Designing a nanobody against ribonuclease VapC

Target, ribonuclease VapC from Pseudonocardiaceae: MIYFDTSALVKLVRTEAETPDLRAWIEDRSGRRAVSSSLARVELIRAVRVEGDEAIRVATRVLVEIDQLPMTMDLLDAAGALPLLLKSLDAIHLASALRLRGDLDAFVAYDKKLLVAADEMGLPTASPGTSG

Starting nanobody, numbered sequentially along the chain: QVQLQESGGGLVQPGGSLRLSCAASGFTFSDYAMSWVRQAPGEGREWVSRIGPILGRTYYADSVKGRFTIARDNVKNTLYLLMDSLKSDDTAVYYCARIRENSYDEDDFDYWGQGTQVTVSS

The two are predicted to dock like this:
């Protein structure tokens, strides 16, 4: 499975500098399940809605193509208890990905604090198209 | 000119495997959901499988779940169907079909290939 943070999903809706490398990276891993949090339903639409109706349609298509983990009370409690300094929404993504760590091939994000936190928790982080 | 060209069909024994390919040209392949559809002699067309364009989410008809695998290569503009544990009921002409842009309906196809024959026989 590949977990996508909303920062990665945005690059699939609108073309950014990393988008070509991200698409190639996904293609090399064809057949892997794409997963995110149900939080992405809010974050992705709000992030791209100023781009207009076409961007919203593309974002909706992205959301249809991912498995979305529910934000259960147990998950939200786990997110709140993470021993890391993160924004609340990033903590929800990290807690969601940690529920999958035995089956997770990659955790894809572009937020530096989130990537550092995910790496410290032992997740296989990736940010295709970043120079580094 | 939209073109879809299937290959890889043939005669196979029950329990055998085949890999179908569909070469796509004349459109931006990576923008479209793609399907495999089959038609047995004297019957209507039956949807088999679909794959999404962006993240490659797969969907299968109940009759083929666990036995068939759909895949796509957006670099080579090619759609695949790996068929395992083949049964006589899988005997059909298999078509590669393009789903109309922005459609989520499994039957909303706008272009079809010529088909490739799969025959499962003792």
């Amino acid at each position: 499975m590949i977990y996508f943070d909303t920062s990665a999903l945005v690059k699939l809706v609108r073309t950014e500098a990393e988008t070509p490398d991200l698409r190639a990276w996904i293609e090399d891993r064809s057949g892997r399940r794409a997963v995110s949090s149900s939080l992405a339903r809010v974050e992705l639409i709000r992030a791209v809605r100023v781009e207009g109706d076409e961007a919203i349609r593309v974002a909706t298509r992205v959301l249809v193509e991912i498995d979305q983990l529910p934000m259960t009370m147990d998950l939200l409690d786990a997110a709140g208890a993470l021993p890391l300094l993160l924004k609340s929404l990033d903590a929800i993504h990290l807690a969601s990905a940690l529920r999958l760590r035995g089956d997770l091939d990659a955790f894809v994000a572009y937020d530096k604090k989130l990537l550092v936190a995910a790496d410290e928790m032992g997740l296989p982080t990736a940010s295709p198209g970043t120079s580094g | 000119q939209v073109q879809l060209q299937e290959s890889g069909g043939g005669l196979v024994q029950p329990g055998g495997s085949l890999r179908l390919s569909c070469a796509a040209s004349g459109f931006t392949f990576s923008d479209y959901a793609m399907s495999w559809v089959r038609q047995a002699p004297g019957e209507g067309r039956e949807w088999v499988s679909r794959i999404g364009p962006i993240l490659g989410r797969t969907y299968y008809a109940d009759s083929v779940k666990g036995r068939f695998t759909i895949a796509r290569d957006n670099v080579k503009n090619t759609l695949y169907l790996l068929m395992d544990s083949l049964k006589s009921d899988d005997t059909a002409v298999y078509y590669c079909a393009r789903i109309r842009e922005n459609s989520y309906d499994e039957d909303d196809f706008d272009y079809w290939g010529q088909g490739t024959q799969v025959t499962v026989s003792s």

Every structure here is predicted, and every verdict on binding is calculated from those models rather than measured.

1. The first mutant changes binder proline 53 to serine and isoleucine 54 to leucine, both in CDR2. Predicted affinity decreases, so the starting design remains the reference. Ile54 lies against target Leu12, Arg61, Val62 and Glu65, while Pro53 only grazes Arg61 and Glu65. The mutant cannot be placed reliably on the target. Serine may loosen the loop, or leucine's different branching may fit less well.

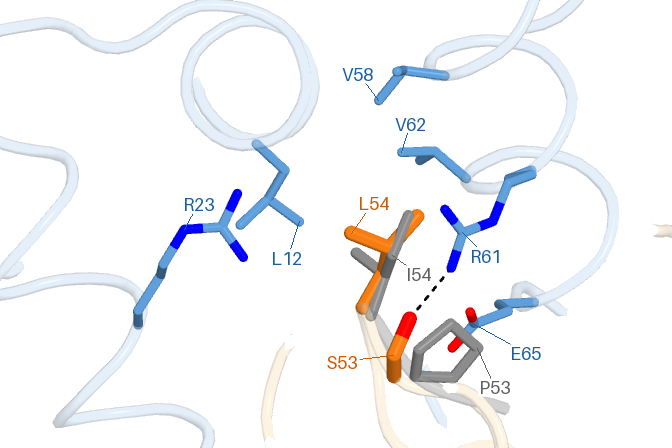
Isoleucine 54 to leucine and proline 53 to serine, with old side chains gray, new ones orange, and target residues, including Leu12, Arg61, Val62 and Glu65, blue. Each close-up shows one of several predicted models, with close polar atoms joined by dashes; the text goes by what most predictions agree on, which may be fewer bonds.

2. Changing proline 53 to alanine and, in CDR3, arginine 100 to glutamate gives a much poorer predicted binder. Pro53 makes only slight contact and Arg100 has no consistent partner, so the contacts do not explain this, and the mutant's binding mode is uncertain. Lost loop rigidity and the charge reversal are both candidates.

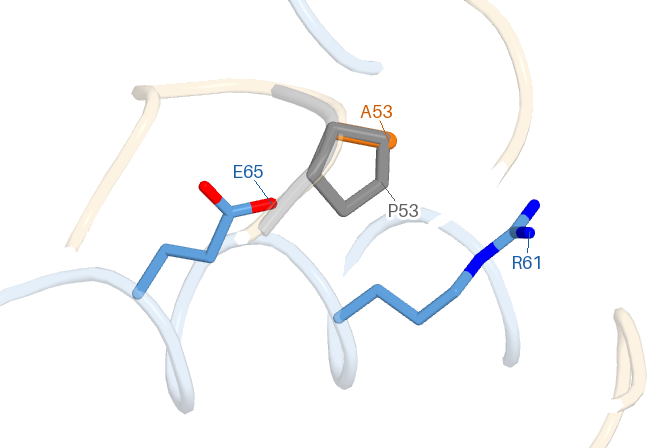
Proline 53 to alanine, beside target Arg61 and Glu65.

3. Glycine 52 to aspartate with leucine 55 to asparagine is strongly disfavored by the calculation. In the reference, Leu55 of CDR2 sits in a hydrophobic patch formed by target Phe4, Leu12, Ile26 and Ala34, and Gly52 brushes target Glu65. No dependable complex emerges, but a polar amide should suit that patch poorly, and aspartate could repel Glu65.

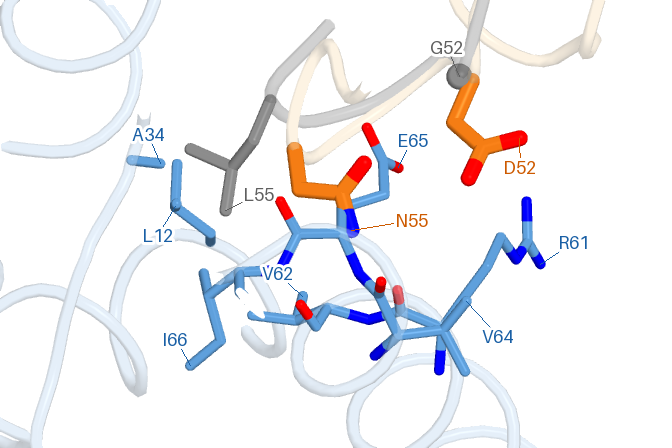
Leucine 55 to asparagine and glycine 52 to aspartate, overlaid on the reference pose near target Leu12, Ala34 and Glu65.

4. Isoleucine 54 to valine and glycine 56 to methionine are predicted to be tolerated, with little net change, and the reference is kept. Valine retains the packing against target Leu12, Arg61 and Val62 and the backbone hydrogen bond to Glu65. Methionine reaches target Glu27 and Ser30, but binder Arg57 loses contact with target Glu65 and its hydrogen bond to Ile66. Gains and losses appear to cancel.

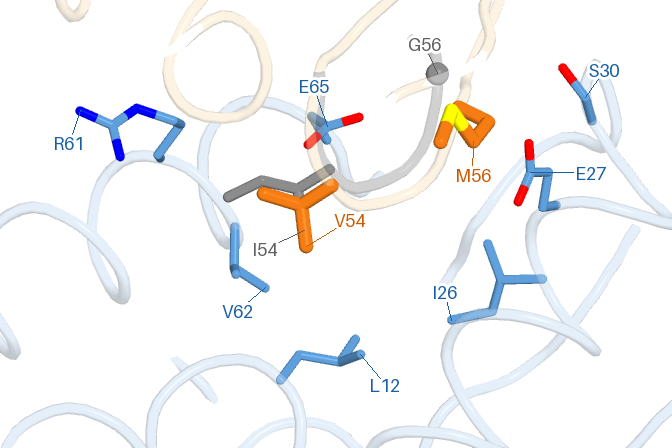
Isoleucine 54 to valine and glycine 56 to methionine, with target Leu12, Glu27, Ser30 and Val62.

5. With alanine 33 to glutamine in CDR1 and arginine 57 to serine in CDR2, predicted affinity increases greatly. Ala33 has no regular partner, whereas Gln33 hydrogen bonds to the backbone of target Val64. Serine gives up arginine's salt bridge to target Asp67 and hydrogen bond to Ile66, but rests against target Ala34 and bonds to its backbone. The nanobody shifts, and its Asp31 forms a salt bridge with target Arg61. The shorter side chain may let CDR2 settle more comfortably, although either substitution could be responsible. Both enter the new reference.

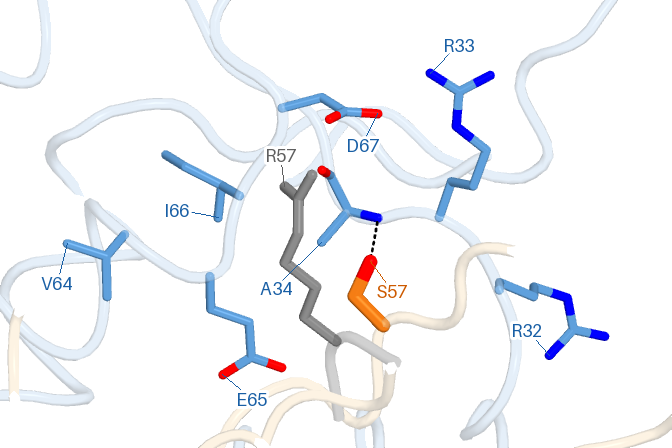
Arginine 57 to serine, with target Ala34, Glu65, Ile66 and Asp67.

6. Glutamine 33 to aspartate and leucine 55 to isoleucine make the modelled interaction much weaker. The mutant has no trustworthy placement, so we reason from the reference. Aspartate is shorter than glutamine and lacks its amide donor for the target Val64 backbone. Isoleucine is still hydrophobic, but branching next to the backbone may spoil the fit against target Phe4, Leu12 and Ile26.

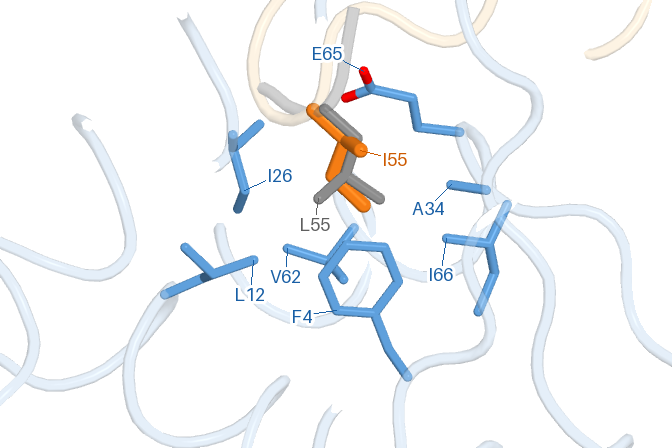
Leucine 55 to isoleucine, among target Phe4, Leu12, Ile26 and Ala34.

7. Next come glutamine 33 to proline and, in CDR3, serine 103 to aspartate, a pair predicted to be highly damaging. Proline cannot make glutamine's hydrogen bond to target Val64 and may strain CDR1. Ser103 only skims that same valine, an unpromising neighbor for a charge. The mutant's own contacts are too uncertain to check either idea.

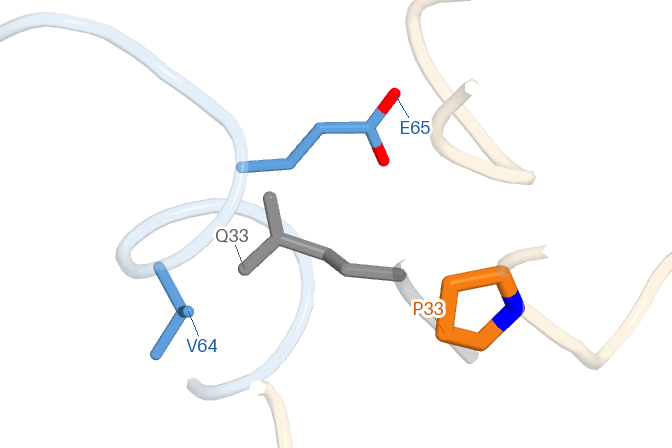
Glutamine 33 to proline, near target Val64 and Glu65.

8. This mutant combines aspartate 31 to tyrosine, isoleucine 54 to histidine and serine 103 to leucine. Predicted affinity decreases sharply, and no convincing complex is found. Tyrosine cannot keep Asp31's salt bridge with target Arg61, and histidine puts a polar ring where Ile54 meets target Arg61 and Val62. Leucine adds bulk near target Val64. Any of these could contribute.

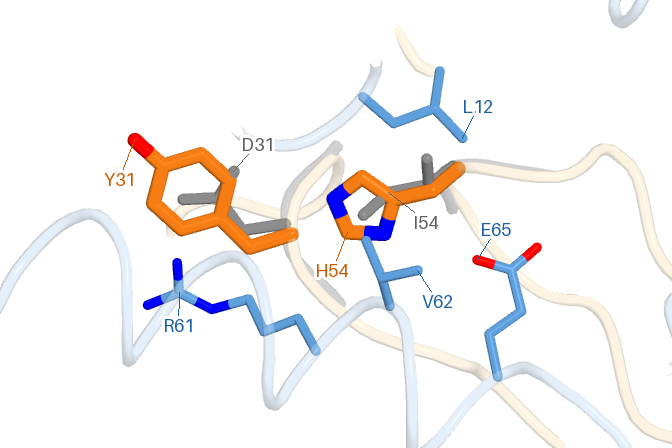
Isoleucine 54 to histidine and aspartate 31 to tyrosine, with target Leu12, Arg61, Val62 and Glu65.

9. Glycine 52 to alanine together with serine 57 to isoleucine yields a far poorer predicted binder, with no well-defined orientation. Isoleucine removes the hydroxyl that bonds to the backbone of target Ala34 and may crowd that spot. Alanine adds a methyl group near target Glu65 without offering it a hydrogen bond. The two effects cannot be separated.

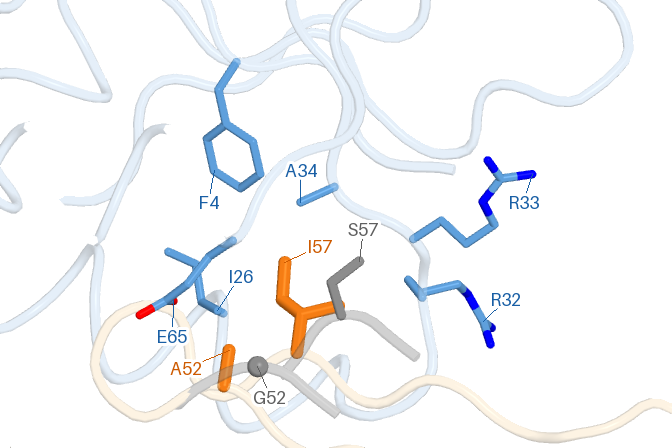
Serine 57 to isoleucine and glycine 52 to alanine, near target Arg33, Ala34 and Glu65.

10. The substitutions are glutamine 33 to tyrosine, isoleucine 54 to asparagine and asparagine 102 to glutamate. The calculation strongly disfavors them. In the reference, Asn102 of CDR3 bonds to the backbone of target Arg57 and Arg61 and touches Thr60. The new contacts are unresolved, but glutamate lacks asparagine's side-chain donor, Asn54 offers less nonpolar surface to target Val62, and tyrosine may not reproduce the bond to target Val64.

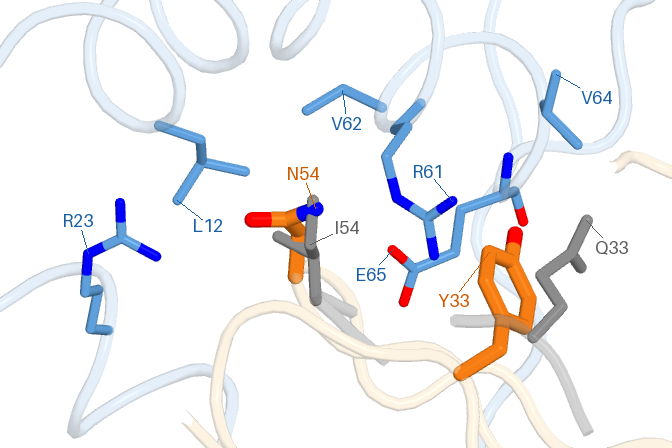
Isoleucine 54 to asparagine and glutamine 33 to tyrosine, with target Arg61, Val62, Val64 and Glu65.

11. On changing glutamine 33 to alanine, serine 57 to arginine and isoleucine 99 to valine, the modelled interaction gets much weaker. Binder Arg57 recovers its salt bridge with target Asp67, but the bonds from Gln33 and Ser57 vanish, and the nanobody moves, parting its Asp31 from target Arg61. Position 99 in CDR3 makes no lasting contact either way, so the two reversions probably explain the loss. A salt bridge has to be judged along with the binding geometry that accompanies it.

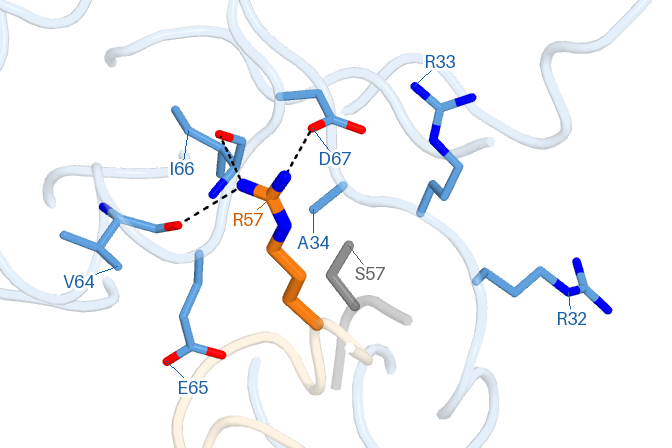
Serine 57 to arginine, with target Ala34, Val64, Ile66 and Asp67.

12. Aspartate 31 to isoleucine and leucine 55 to phenylalanine are predicted to be advantageous, and this mutant becomes the reference. Phenylalanine keeps leucine's partners and also reaches target Leu9, Val62 and Ile66, suggesting that the ring fills the hydrophobic patch more fully. Ile31 forfeits the salt bridge but still leans on target Arg61. Binder Tyr59 gains a hydrogen bond to target Asp67, while Gln33 loses its bond to target Val64. Better packing plausibly outweighs the lost polar contacts, though neither substitution is tested alone.

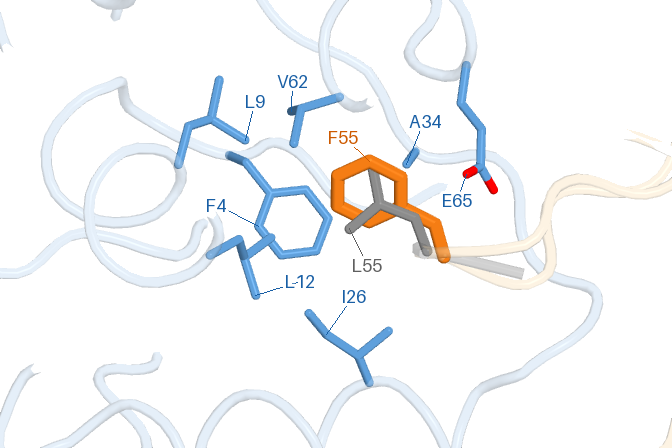
Leucine 55 to phenylalanine, among target Phe4, Leu9, Leu12, Ile26 and Val62.

13. With isoleucine 54 to tryptophan, tyrosine 59 to histidine and tyrosine 104 to aspartate, predicted affinity decreases steeply. Tryptophan extends to target Leu12, Arg23 and Val58, but the nanobody is displaced: its Phe55 leaves target Ile26, and its Ser57 loses the bond to target Ala34. His59 drops tyrosine's contacts with target Arg33 and Asp67, and Asp104 drops those with target Arg41, Leu63 and Val64. Extra contact at one position seems not to repay these losses.

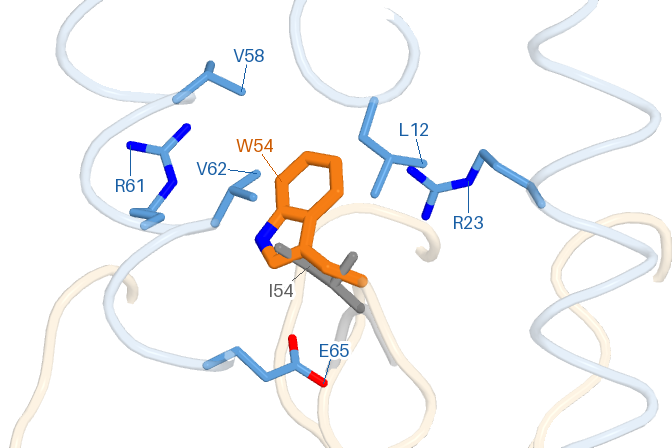
Isoleucine 54 to tryptophan, with target Leu12, Arg23, Val58 and Val62.

14. The mutant carrying phenylalanine 55 to leucine, threonine 58 to isoleucine and serine 103 to aspartate is a much poorer predicted binder. Its position on the target is unclear. Leucine presumably surrenders the ring's extra packing, but earlier references dock well with Leu55, so the other changes may matter too. Ile58 cannot make threonine's hydrogen bond to the backbone of target Gly31, and Asp103 again brings charge near target Val64.

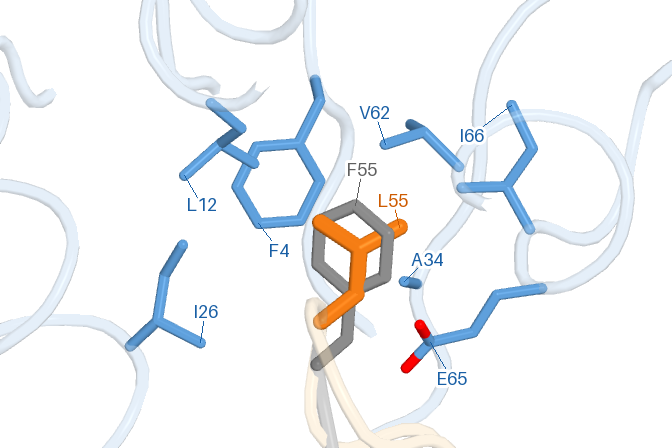
Phenylalanine 55 to leucine, among target Phe4, Leu12, Ile26 and Ile66.

15. Phenylalanine 55 to tryptophan with glycine 56 to serine is predicted to be severely damaging, and leaves no reliable model of the complex. Tryptophan may be too large for the patch around target Phe4 and Leu12. Serine could disturb Gly56's backbone bonds to target Gly31 and Glu65, although the tolerated methionine in mutant 4 argues against a strict need for glycine.

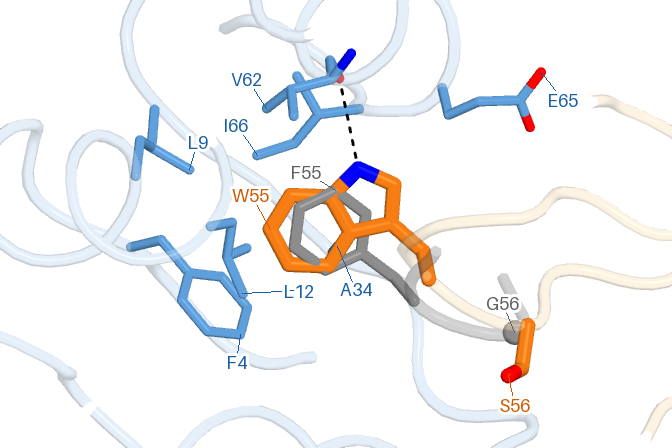
Phenylalanine 55 to tryptophan and glycine 56 to serine, with target Phe4, Leu9, Leu12 and Glu65.

16. Threonine 28 to asparagine, glycine 52 to threonine and tyrosine 104 to leucine are favored by the calculation, and all are kept. Asn28 in CDR1 hydrogen bonds to target Glu54, where threonine has no stable contact. Thr52 turns a glancing approach to target Glu65 into packing and a hydrogen bond, which neither alanine nor charged aspartate can donate from its side chain. Leu104 gives up tyrosine's contacts. As the nanobody repositions, Ile31 gains target Arg57 and Val58, while Gly56 loses its backbone bonds and Phe55 leaves target Leu9. The new contacts probably outweigh these losses, but each substitution's share is unknown.

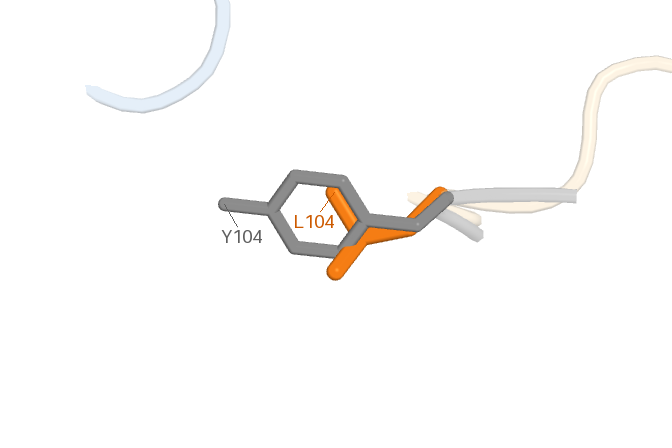
Tyrosine 104 to leucine, with the previous binder overlaid on the new pose and no target residue near enough to draw.

Mutant 16 is the best design overall, a far better predicted binder than the start. It carries the new residues Asn28, Ile31, Gln33, Thr52, Phe55, Ser57 and Leu104.

Final sequence: QVQLQESGGGLVQPGGSLRLSCAASGFNFSIYQMSWVRQAPGEGREWVSRITPIFGSTYYADSVKGRFTIARDNVKNTLYLLMDSLKSDDTAVYYCARIRENSLDEDDFDYWGQGTQVTVSS

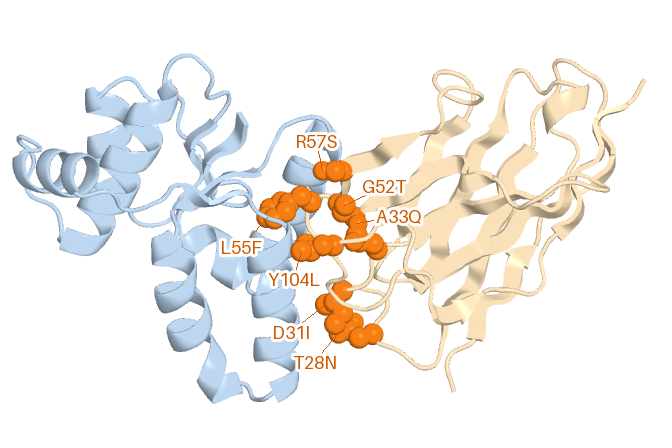
The whole final complex, with the target pale blue, the binder pale orange and side chains that differ from the start as orange spheres.

The predictions favor an interface centered on CDR2. Phenylalanine at binder position 55 covers target Phe4, Leu12, Ile26, Ala34 and Ile66. Beside it, a compact branched residue at 54, isoleucine or perhaps valine, meets target Arg61 and Val62, with proline retained at 53. Target Glu65 is held by the backbone of positions 54 and 55 and by a small hydroxyl-bearing side chain at 52. Serine at 57 with glutamine at 33 is preferred to arginine with alanine, although Ser57 is not among the main final contacts.

Around this core, the favored design follows a target helix: binder Asn28 bonds to Glu54, nonpolar Ile31 lies along Arg57, Val58 and Arg61, Gln33 rests on Arg61, Glu101 pairs with Arg57, and Asn102 bonds to Arg61. The calculation disfavors mutants with polar or bulky residues at binder position 54, with asparagine, isoleucine or tryptophan at 55, with large residues at 57, or with acidic ones at 33, 52 and 102 to 104. Because the substitutions always come in groups, each of these preferences is an inference.